Interviewer: The target is a carboxypeptidase regulatory-like domain-containing protein from Bacteroidales: MKTLFYSGLLLITIILFNNCKTNDYDTFATLYGEVNDSATAEPLLGVSVVLSPGGKTKTTGTDGRFEFKDLDAAQYTITVQKAGYSTNRKTITAVVGESTEANIPMTKVK

The starting design is a 76-residue helical minibinder: SEEELERMLTEAIQFAVKVVLEDKVNRTGKSAKELREPMEDRIPELVEDLAEDNDLSPEQVESLIEIGLEFLDQFN

Computed backbone of the complex, before any changes:
């Protein structure tokens, strides 16, 4: 009688352990970097930074930096825009358990 | 200033909408009109991403969503 209940509970426990890494691992890739002026190397404030796919969006602070945490492992295109600058794009691969750096120069529009 | 921040965030949401829409057009081959409903669902998510980094009030979040939706209408 109670043996069937314990066997059912044990199977559920084993399934949870085996599936645990699937749920945990979808939150572990990180992309980060700096957006700078290509001519001066100065960090750029107020840059719009958009990931594709997914569309996650950040703006850079005074240090010109951005960070996207909790990404699925995938290849992303980082697109950056700021008034007075040419839009730029960089393709990069986010890997589970790693923080990947992508530094993106921007060139002023003449 | 608060006005400069609002201007930057307006530009940021409009740019995000453009990038996401262009990516969906390229990946699906559908027109912007066909993608309107999926894009309308995405805009609050894009604004929430910006809100997380910029400590936006609920009123500012709602305003940016409206700006994003209005900008989306330009892609008919």
């Amino acid at each position: 009688m109670k043996t069937l209940f314990y066997s059912g509970l044990l199977l559920i426990t084993i399934i949870l352990f085996n599936n645990c890494k699937t749920n945990d691992y979808d939150t572990f890739a990180t992309l980060y970097g700096e957006v700078n002026d290509s001519a001066t190397a100065e960090p750029l404030l107020g840059v719009s930074v958009v990931l594709s796919p997914g569309g996650k969006t950040k703006t850079t602070g005074t240090d010109g930096r951005f960070e996207f945490k909790d990404l699925d492992a995938a290849q992303y295109t980082i697109t950056v825009q700021k008034a007075g600058y040419s839009t730029n794009r960089k393709t990069i691969t986010a890997v589970v358990g790693e923080s990947t750096e992508a530094n993106i120069p921007m060139t002023k529009v003449k | 200033s608060e006005e400069e921040l609002e201007r930057m965030l307006t530009e940021a949401i409009q740019f995000a909408v453009k990038v996401v829409l262009e990516d969906k057009v390229n990946r699906t081959g559908k027109s912007a009109k066909e993608l309107r409903e999926p894009m309308e669902d995405r805009i609050p998510e894009l604004v929430e991403d910006l809100a997380e980094d910029n400590d936006l009030s609920p009123e500012q979040v709602e305003s940016l969503i409206e700006i994003g939706l209005e900008f989306l209408d330009q892609f008919n």

How does it sit on the target?

Designer: It has no reliably predicted placement. All structures and binding changes here come from computation, without confirmation by measurement. Each variant is built on, and compared with, the best design so far, called the template.

Interviewer: Does the F15Y variant, changed in helix 1, hold on to the target more tightly?

Designer: Seemingly not; its predicted grip loosens. Tyrosine adds a hydroxyl to the ring, but neither design docks clearly enough to show why that matters.

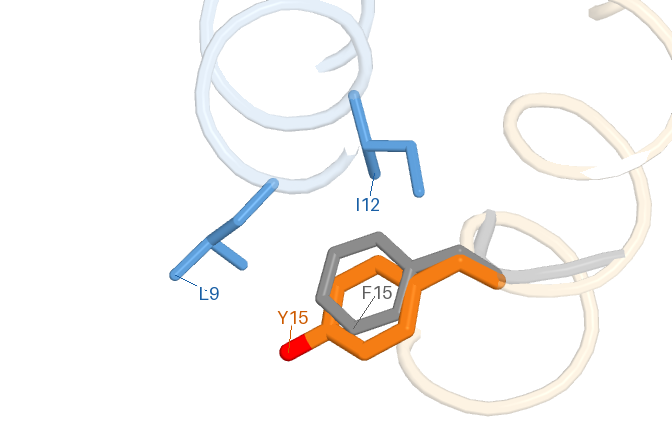
F15Y is shown near target Leu9 and Ile12, with the old side chain gray, the new one orange and target residues blue. Only one of the repeated predictions is pictured each time, with dashes for its possible hydrogen bonds; the text goes by what most predictions agree on, which may be fewer bonds.

Interviewer: Is A12E/F15Y/R27H, all in helix 1, an upgrade over the template?

Designer: No, it's a predicted downgrade. The helix becomes more negative, but its placement stays uncertain and the replacements' effects can't be separated.

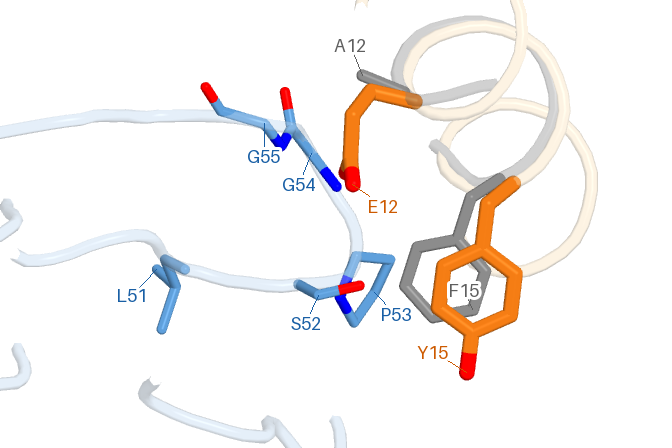
F15Y and A12E are shown with target Leu51 through Gly55.

Interviewer: Tell me whether D23L, also in helix 1, leaves binding better or worse.

Designer: Worse, by prediction. Leucine trades a carboxylate for a hydrocarbon branch, so a polar group may be useful here, though there are no dependable contacts to check.

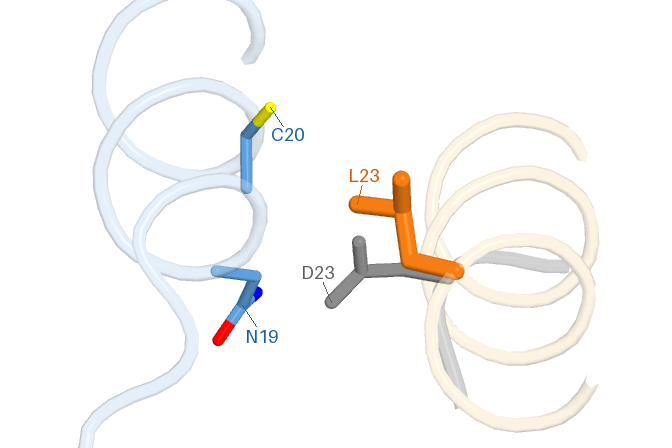
D23L is shown with target Asn19 and Cys20.

Interviewer: What's the binding outcome of L50K, in helix 2?

Designer: A computed reduction, still without a settled placement. The position may prefer a hydrophobic side chain to a charged one.

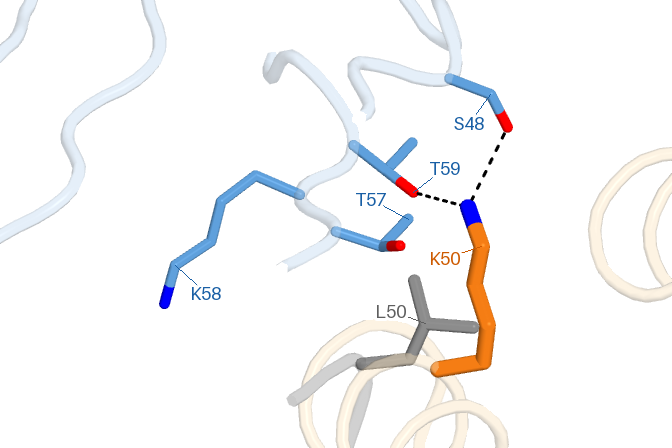
L50K is shown with target Ser48, Thr57, Lys58 and Thr59.

Interviewer: Can the neighboring D49W variant out-bind the template?

Designer: No, it is expected to fall short. A small acid becomes a bulky aromatic, but the docking is too uncertain to explain the loss.

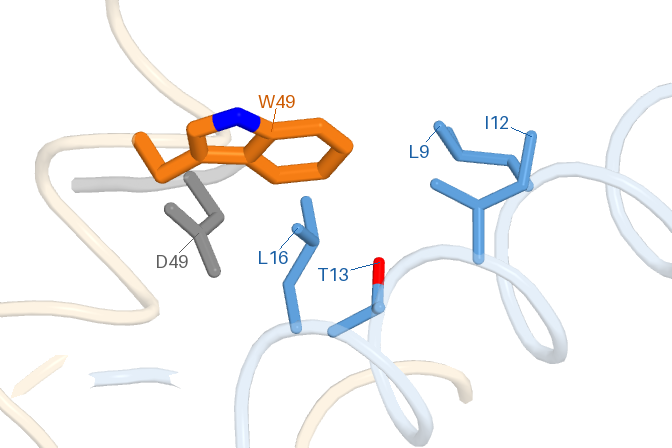
D49W is shown with target Leu9, Ile12, Thr13 and Leu16.

Interviewer: What does E52R, further along helix 2, do to binding?

Designer: It weakens predicted binding. Reversing the charge may be unfavorable, although no target partner can be assigned.

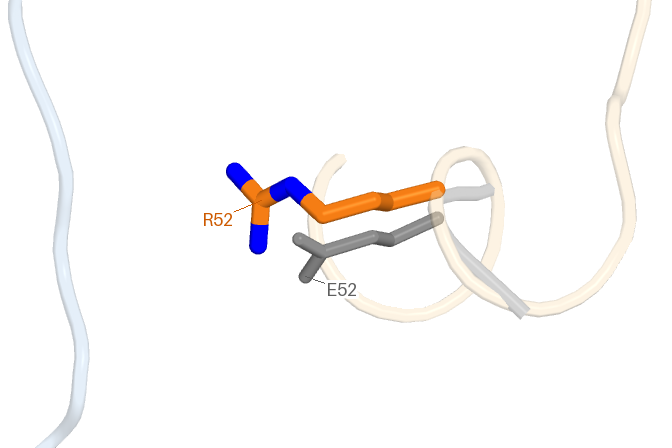
E52R is shown with no target residue close enough to draw.

Interviewer: Does A12T/R42M/L46N, spanning helices 1 and 2, hold on more tightly?

Designer: Seemingly not; its modelled grip loosens. With the placement unresolved, I can't blame any one replacement. The starting design remains the template.

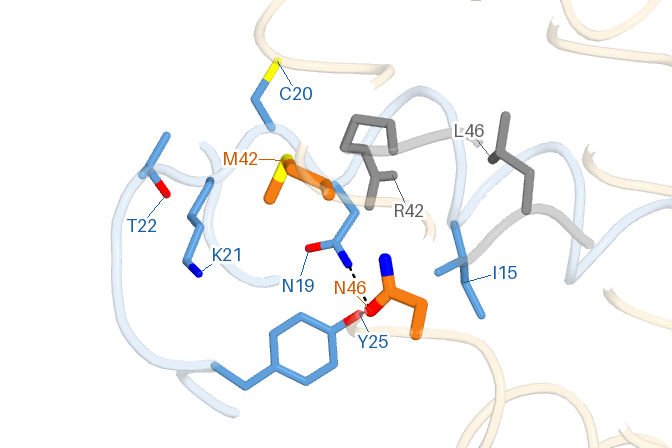
R42M and L46N are shown with target residues including Asn19, Cys20, Lys21 and Tyr25.

Interviewer: Is L46N alone an upgrade?

Designer: Yes, it's a predicted upgrade, and it becomes the template. The binder now has a defined position against the target's strands, where its Asn46 hydrogen-bonds to target Thr57 and the backbone of Gly55. An amide can donate and accept hydrogen bonds, which leucine's side chain cannot, and that probably anchors helix 2. It also suggests that A12T, R42M or both mask this benefit in the previous variant.

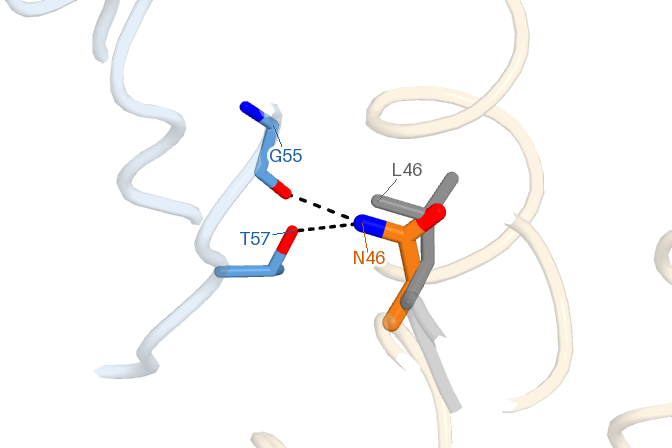
L46N is shown with target Gly55 and Thr57.

Interviewer: In this template, binder Asp23 rests against target Ser52, and binder Asp53 in helix 2 forms a salt bridge with target Lys58. Does D23S/D53Q leave binding better or worse?

Designer: Far worse, in the prediction, and the defined placement is lost. Glutamine lacks the charge for a salt bridge, and serine has less reach than aspartate. Either or both could be responsible.

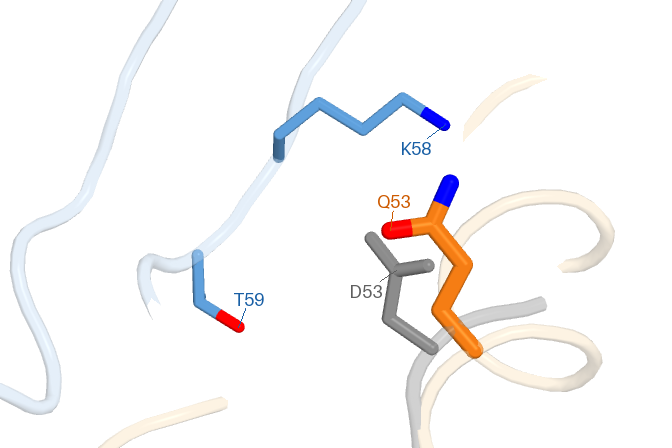
D53Q is shown with target Lys58 and Thr59.

Interviewer: Binder Arg27 in helix 1 leans on target Pro53. What's the outcome of R27E?

Designer: No meaningful shift in computed binding, so the template stays. Glu27 has no lasting target contact, and binder Val19 loses touch with target Thr79. Those contacts seem dispensable.

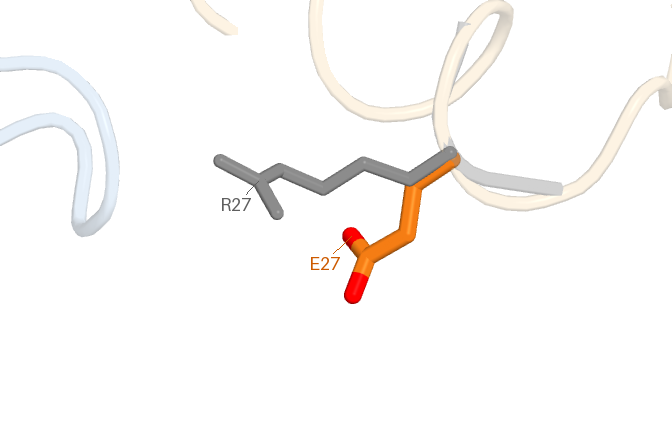
R27E is shown with no target residue within drawing range.

Interviewer: Binder Glu6, early in helix 1, makes no consistent target contact. Can E6M out-bind the template?

Designer: Yes, it is predicted to, and it is carried forward. Met6 doesn't engage the target steadily either, although binder Asp53 now nestles against target Lys58. The effect may be indirect, since contacts at position 6 don't explain it.

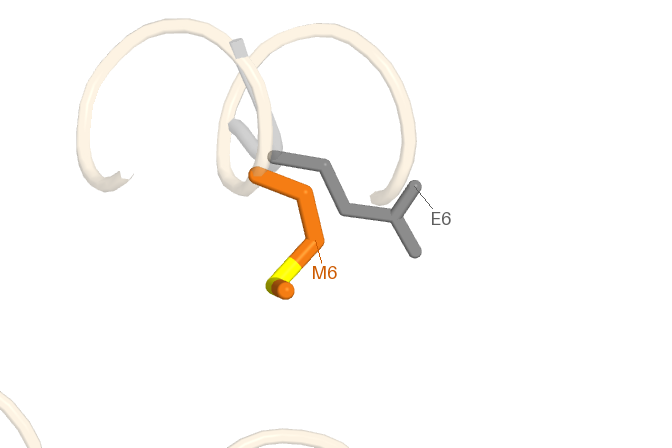
E6M is shown with no target residue near enough to include.

Interviewer: Binder Leu50 lies against target Thr57 and Lys58. What does L50Q do?

Designer: It greatly weakens modelled binding, and the docking becomes uncertain. Leucine probably covers the nonpolar parts of those target residues, such as lysine's long carbon chain. Polar glutamine would do that poorly, which fits the earlier loss with L50K.

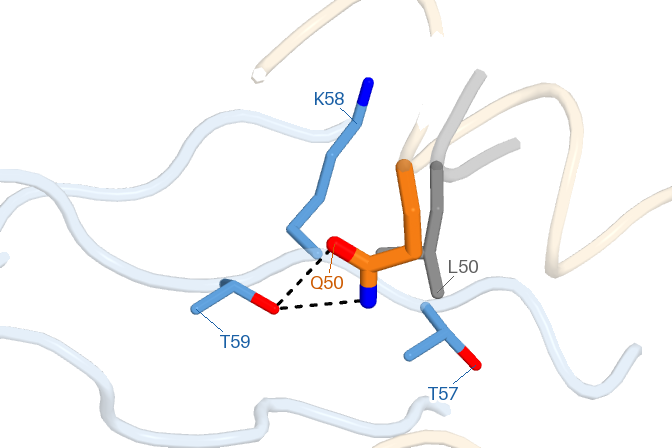
L50Q is shown with target Thr57, Lys58 and Thr59.

Interviewer: Binder Ala12 only grazes target Ser48, Thr57 and Thr59, while binder Arg27 now just brushes target Pro53. Does A12S/R27E hold on more tightly?

Designer: Seemingly yes, by prediction, and both replacements enter the template. Ser12 hydrogen-bonds to target Ser48 and Thr59, while Glu27 has no steady partner. Binder Met8 gains contact with target Leu45, binder Val20 meets target Gly55, and binder Asp23 hydrogen-bonds to target Ser52. Binder Phe15 and Val19 let go of target Val80 and Thr79, respectively.

Because R27E alone is about neutral on an earlier template, serine is the likelier contributor. Its hydroxyl appears to pair with the target's hydroxyls while adding little bulk.

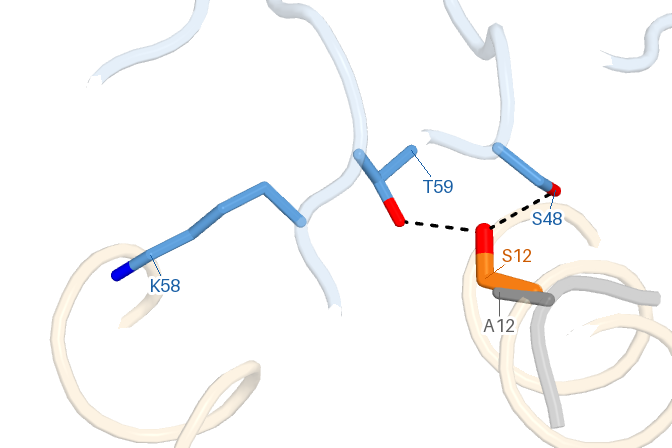
A12S is shown with target Ser48, Lys58 and Thr59.

Interviewer: Binder Leu9 in helix 1 touches target Thr59, and Asp23 has that hydrogen bond to target Ser52. Is L9S/D23N an upgrade?

Designer: No, it's a large predicted downgrade, with no dependable placement. Serine offers less packing surface, and asparagine is generally a weaker hydrogen-bond acceptor than aspartate. Both could contribute.

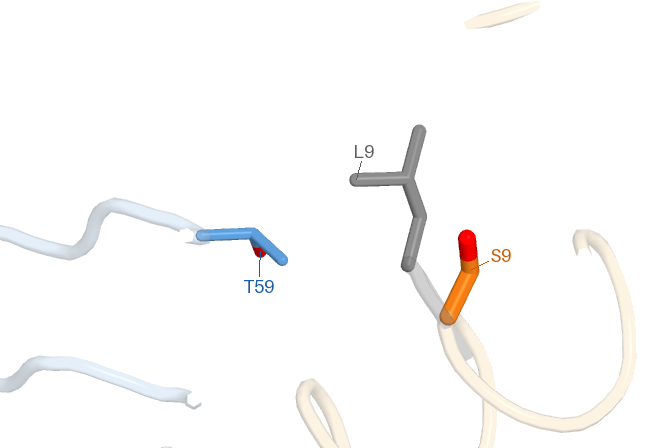
L9S is shown with target Thr59.

Interviewer: Binder Leu9 and Ser12 both meet target Thr59, Ser12 also bonds to target Ser48, and binder Glu52 forms a salt bridge with target Lys58. Tell me whether L9N/S12Q/E52Y binds better or worse.

Designer: Far worse, as modelled, and the binder no longer settles in place. Lost packing at 9, crowding at 12 and lost charge at 52 are all plausible causes, but none is isolated.

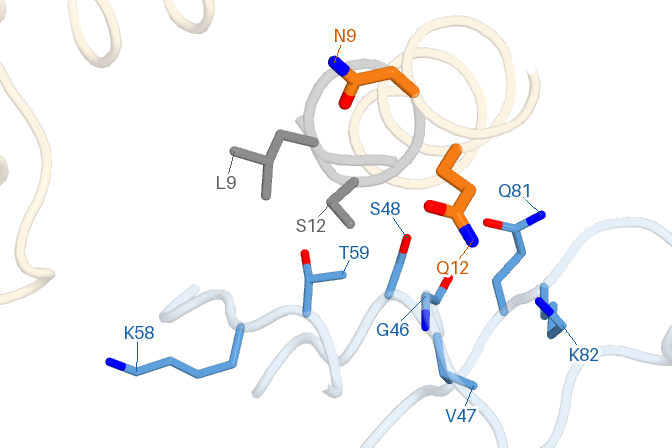
S12Q and L9N are shown with target residues including Gly46, Ser48, Thr59 and Gln81.

Interviewer: Binder Phe15 lies across target Ser48, Val50, Thr79 and Gln81. Binder Asp23 bonds to target Ser52, and binder Asp49 to the backbone of target Thr57. What's the outcome of F15H/D23Y/D49Y?

Designer: A large reduction in expected binding, with the placement unresolved. Histidine is smaller and more polar than phenylalanine, and the tyrosines may be too bulky to bond as the aspartates do. Their separate effects are unknown.

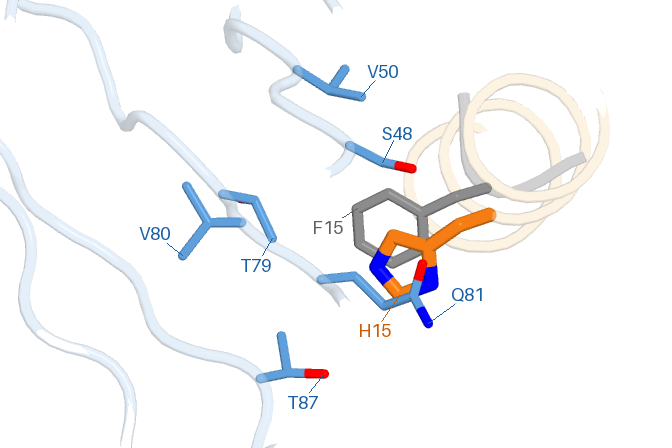
F15H is shown with target residues including Ser48, Val50, Thr79 and Gln81.

Interviewer: Binder Val20 in helix 1 touches target Gly55, while binder Pro44 in helix 2 and Ile65 in helix 3 have no lasting target contact. What does V20T/P44E/I65R do?

Designer: It greatly strengthens predicted binding, and all three are kept. Thr20 still touches Gly55, and neither Glu44 nor Arg65 engages the target steadily. Binder Asn46 gains a hydrogen bond to the backbone of target Thr57, and binder Arg42 settles against target Lys56 despite their like charges.

Proline disrupts helical hydrogen bonding, so removing it may help helix 2 present Arg42 and Asn46. That is only an inference, since the three replacements arrive together.

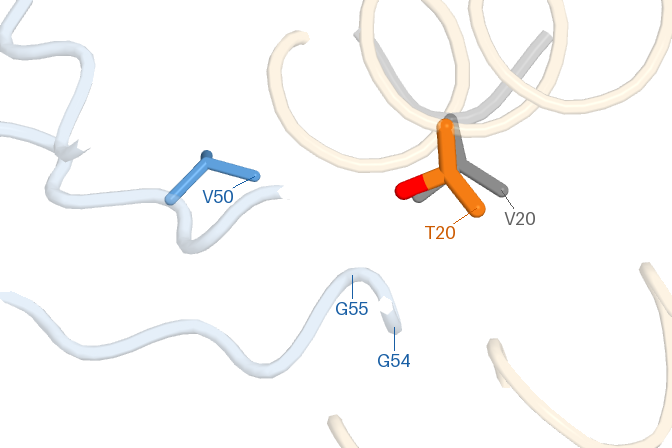
V20T is shown with target Val50, Gly54 and Gly55.

Interviewer: Which design is best overall?

Designer: That one, carrying E6M/A12S/V20T/R27E/P44E/L46N/I65R. It is predicted to bind far better than the start, with a confidently modelled interface: SEEELMRMLTESIQFAVKVTLEDKVNETGKSAKELREPMEDRIEENVEDLAEDNDLSPEQVESLREIGLEFLDQFN

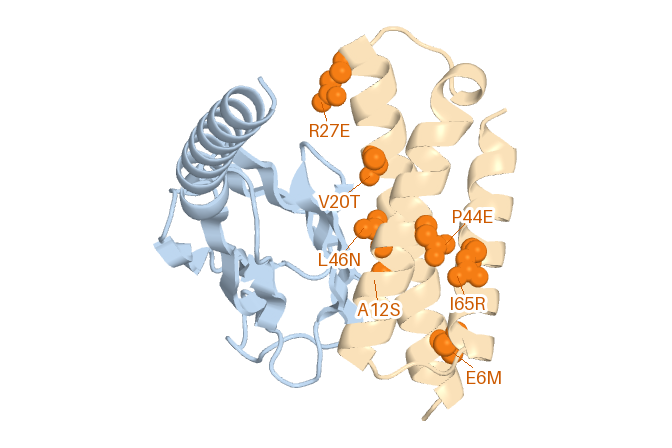
The final complex is shown with the target pale blue, the binder pale orange and side chains that differ from the start as orange spheres.

Interviewer: What does this target want from a binder?

Designer: The predictions favor two helices laid against its strands, combining hydrogen bonds with nonpolar packing. On helix 1, that means a small hydroxyl at 12 for target Ser48 and Thr59, and aspartate at 23 for target Ser52. Around them, binder Met8 covers target Leu45 and Gly46, binder Leu9 meets target Thr59, and binder Phe15 and Val19 share target Val50. The binder's compact Ala16 and Thr20 fit against target Thr57 and Gly55, respectively.

On helix 2, they favor asparagine at 46 for target Gly55 and Thr57, with leucine at 50 and an acid at 53 for target Lys58. Binder Arg42 adds a hydrogen bond to the backbone of target Gly54.

They disfavor lysine or glutamine at 50 and, on the starting design, tyrosine at 15, leucine at 23, tryptophan at 49 and arginine at 52. More tentatively, because the evidence comes from combined replacements, they argue against polar residues at 9, side chains larger than serine at 12, giving up either aspartate at 23 or 53, and keeping proline at 44.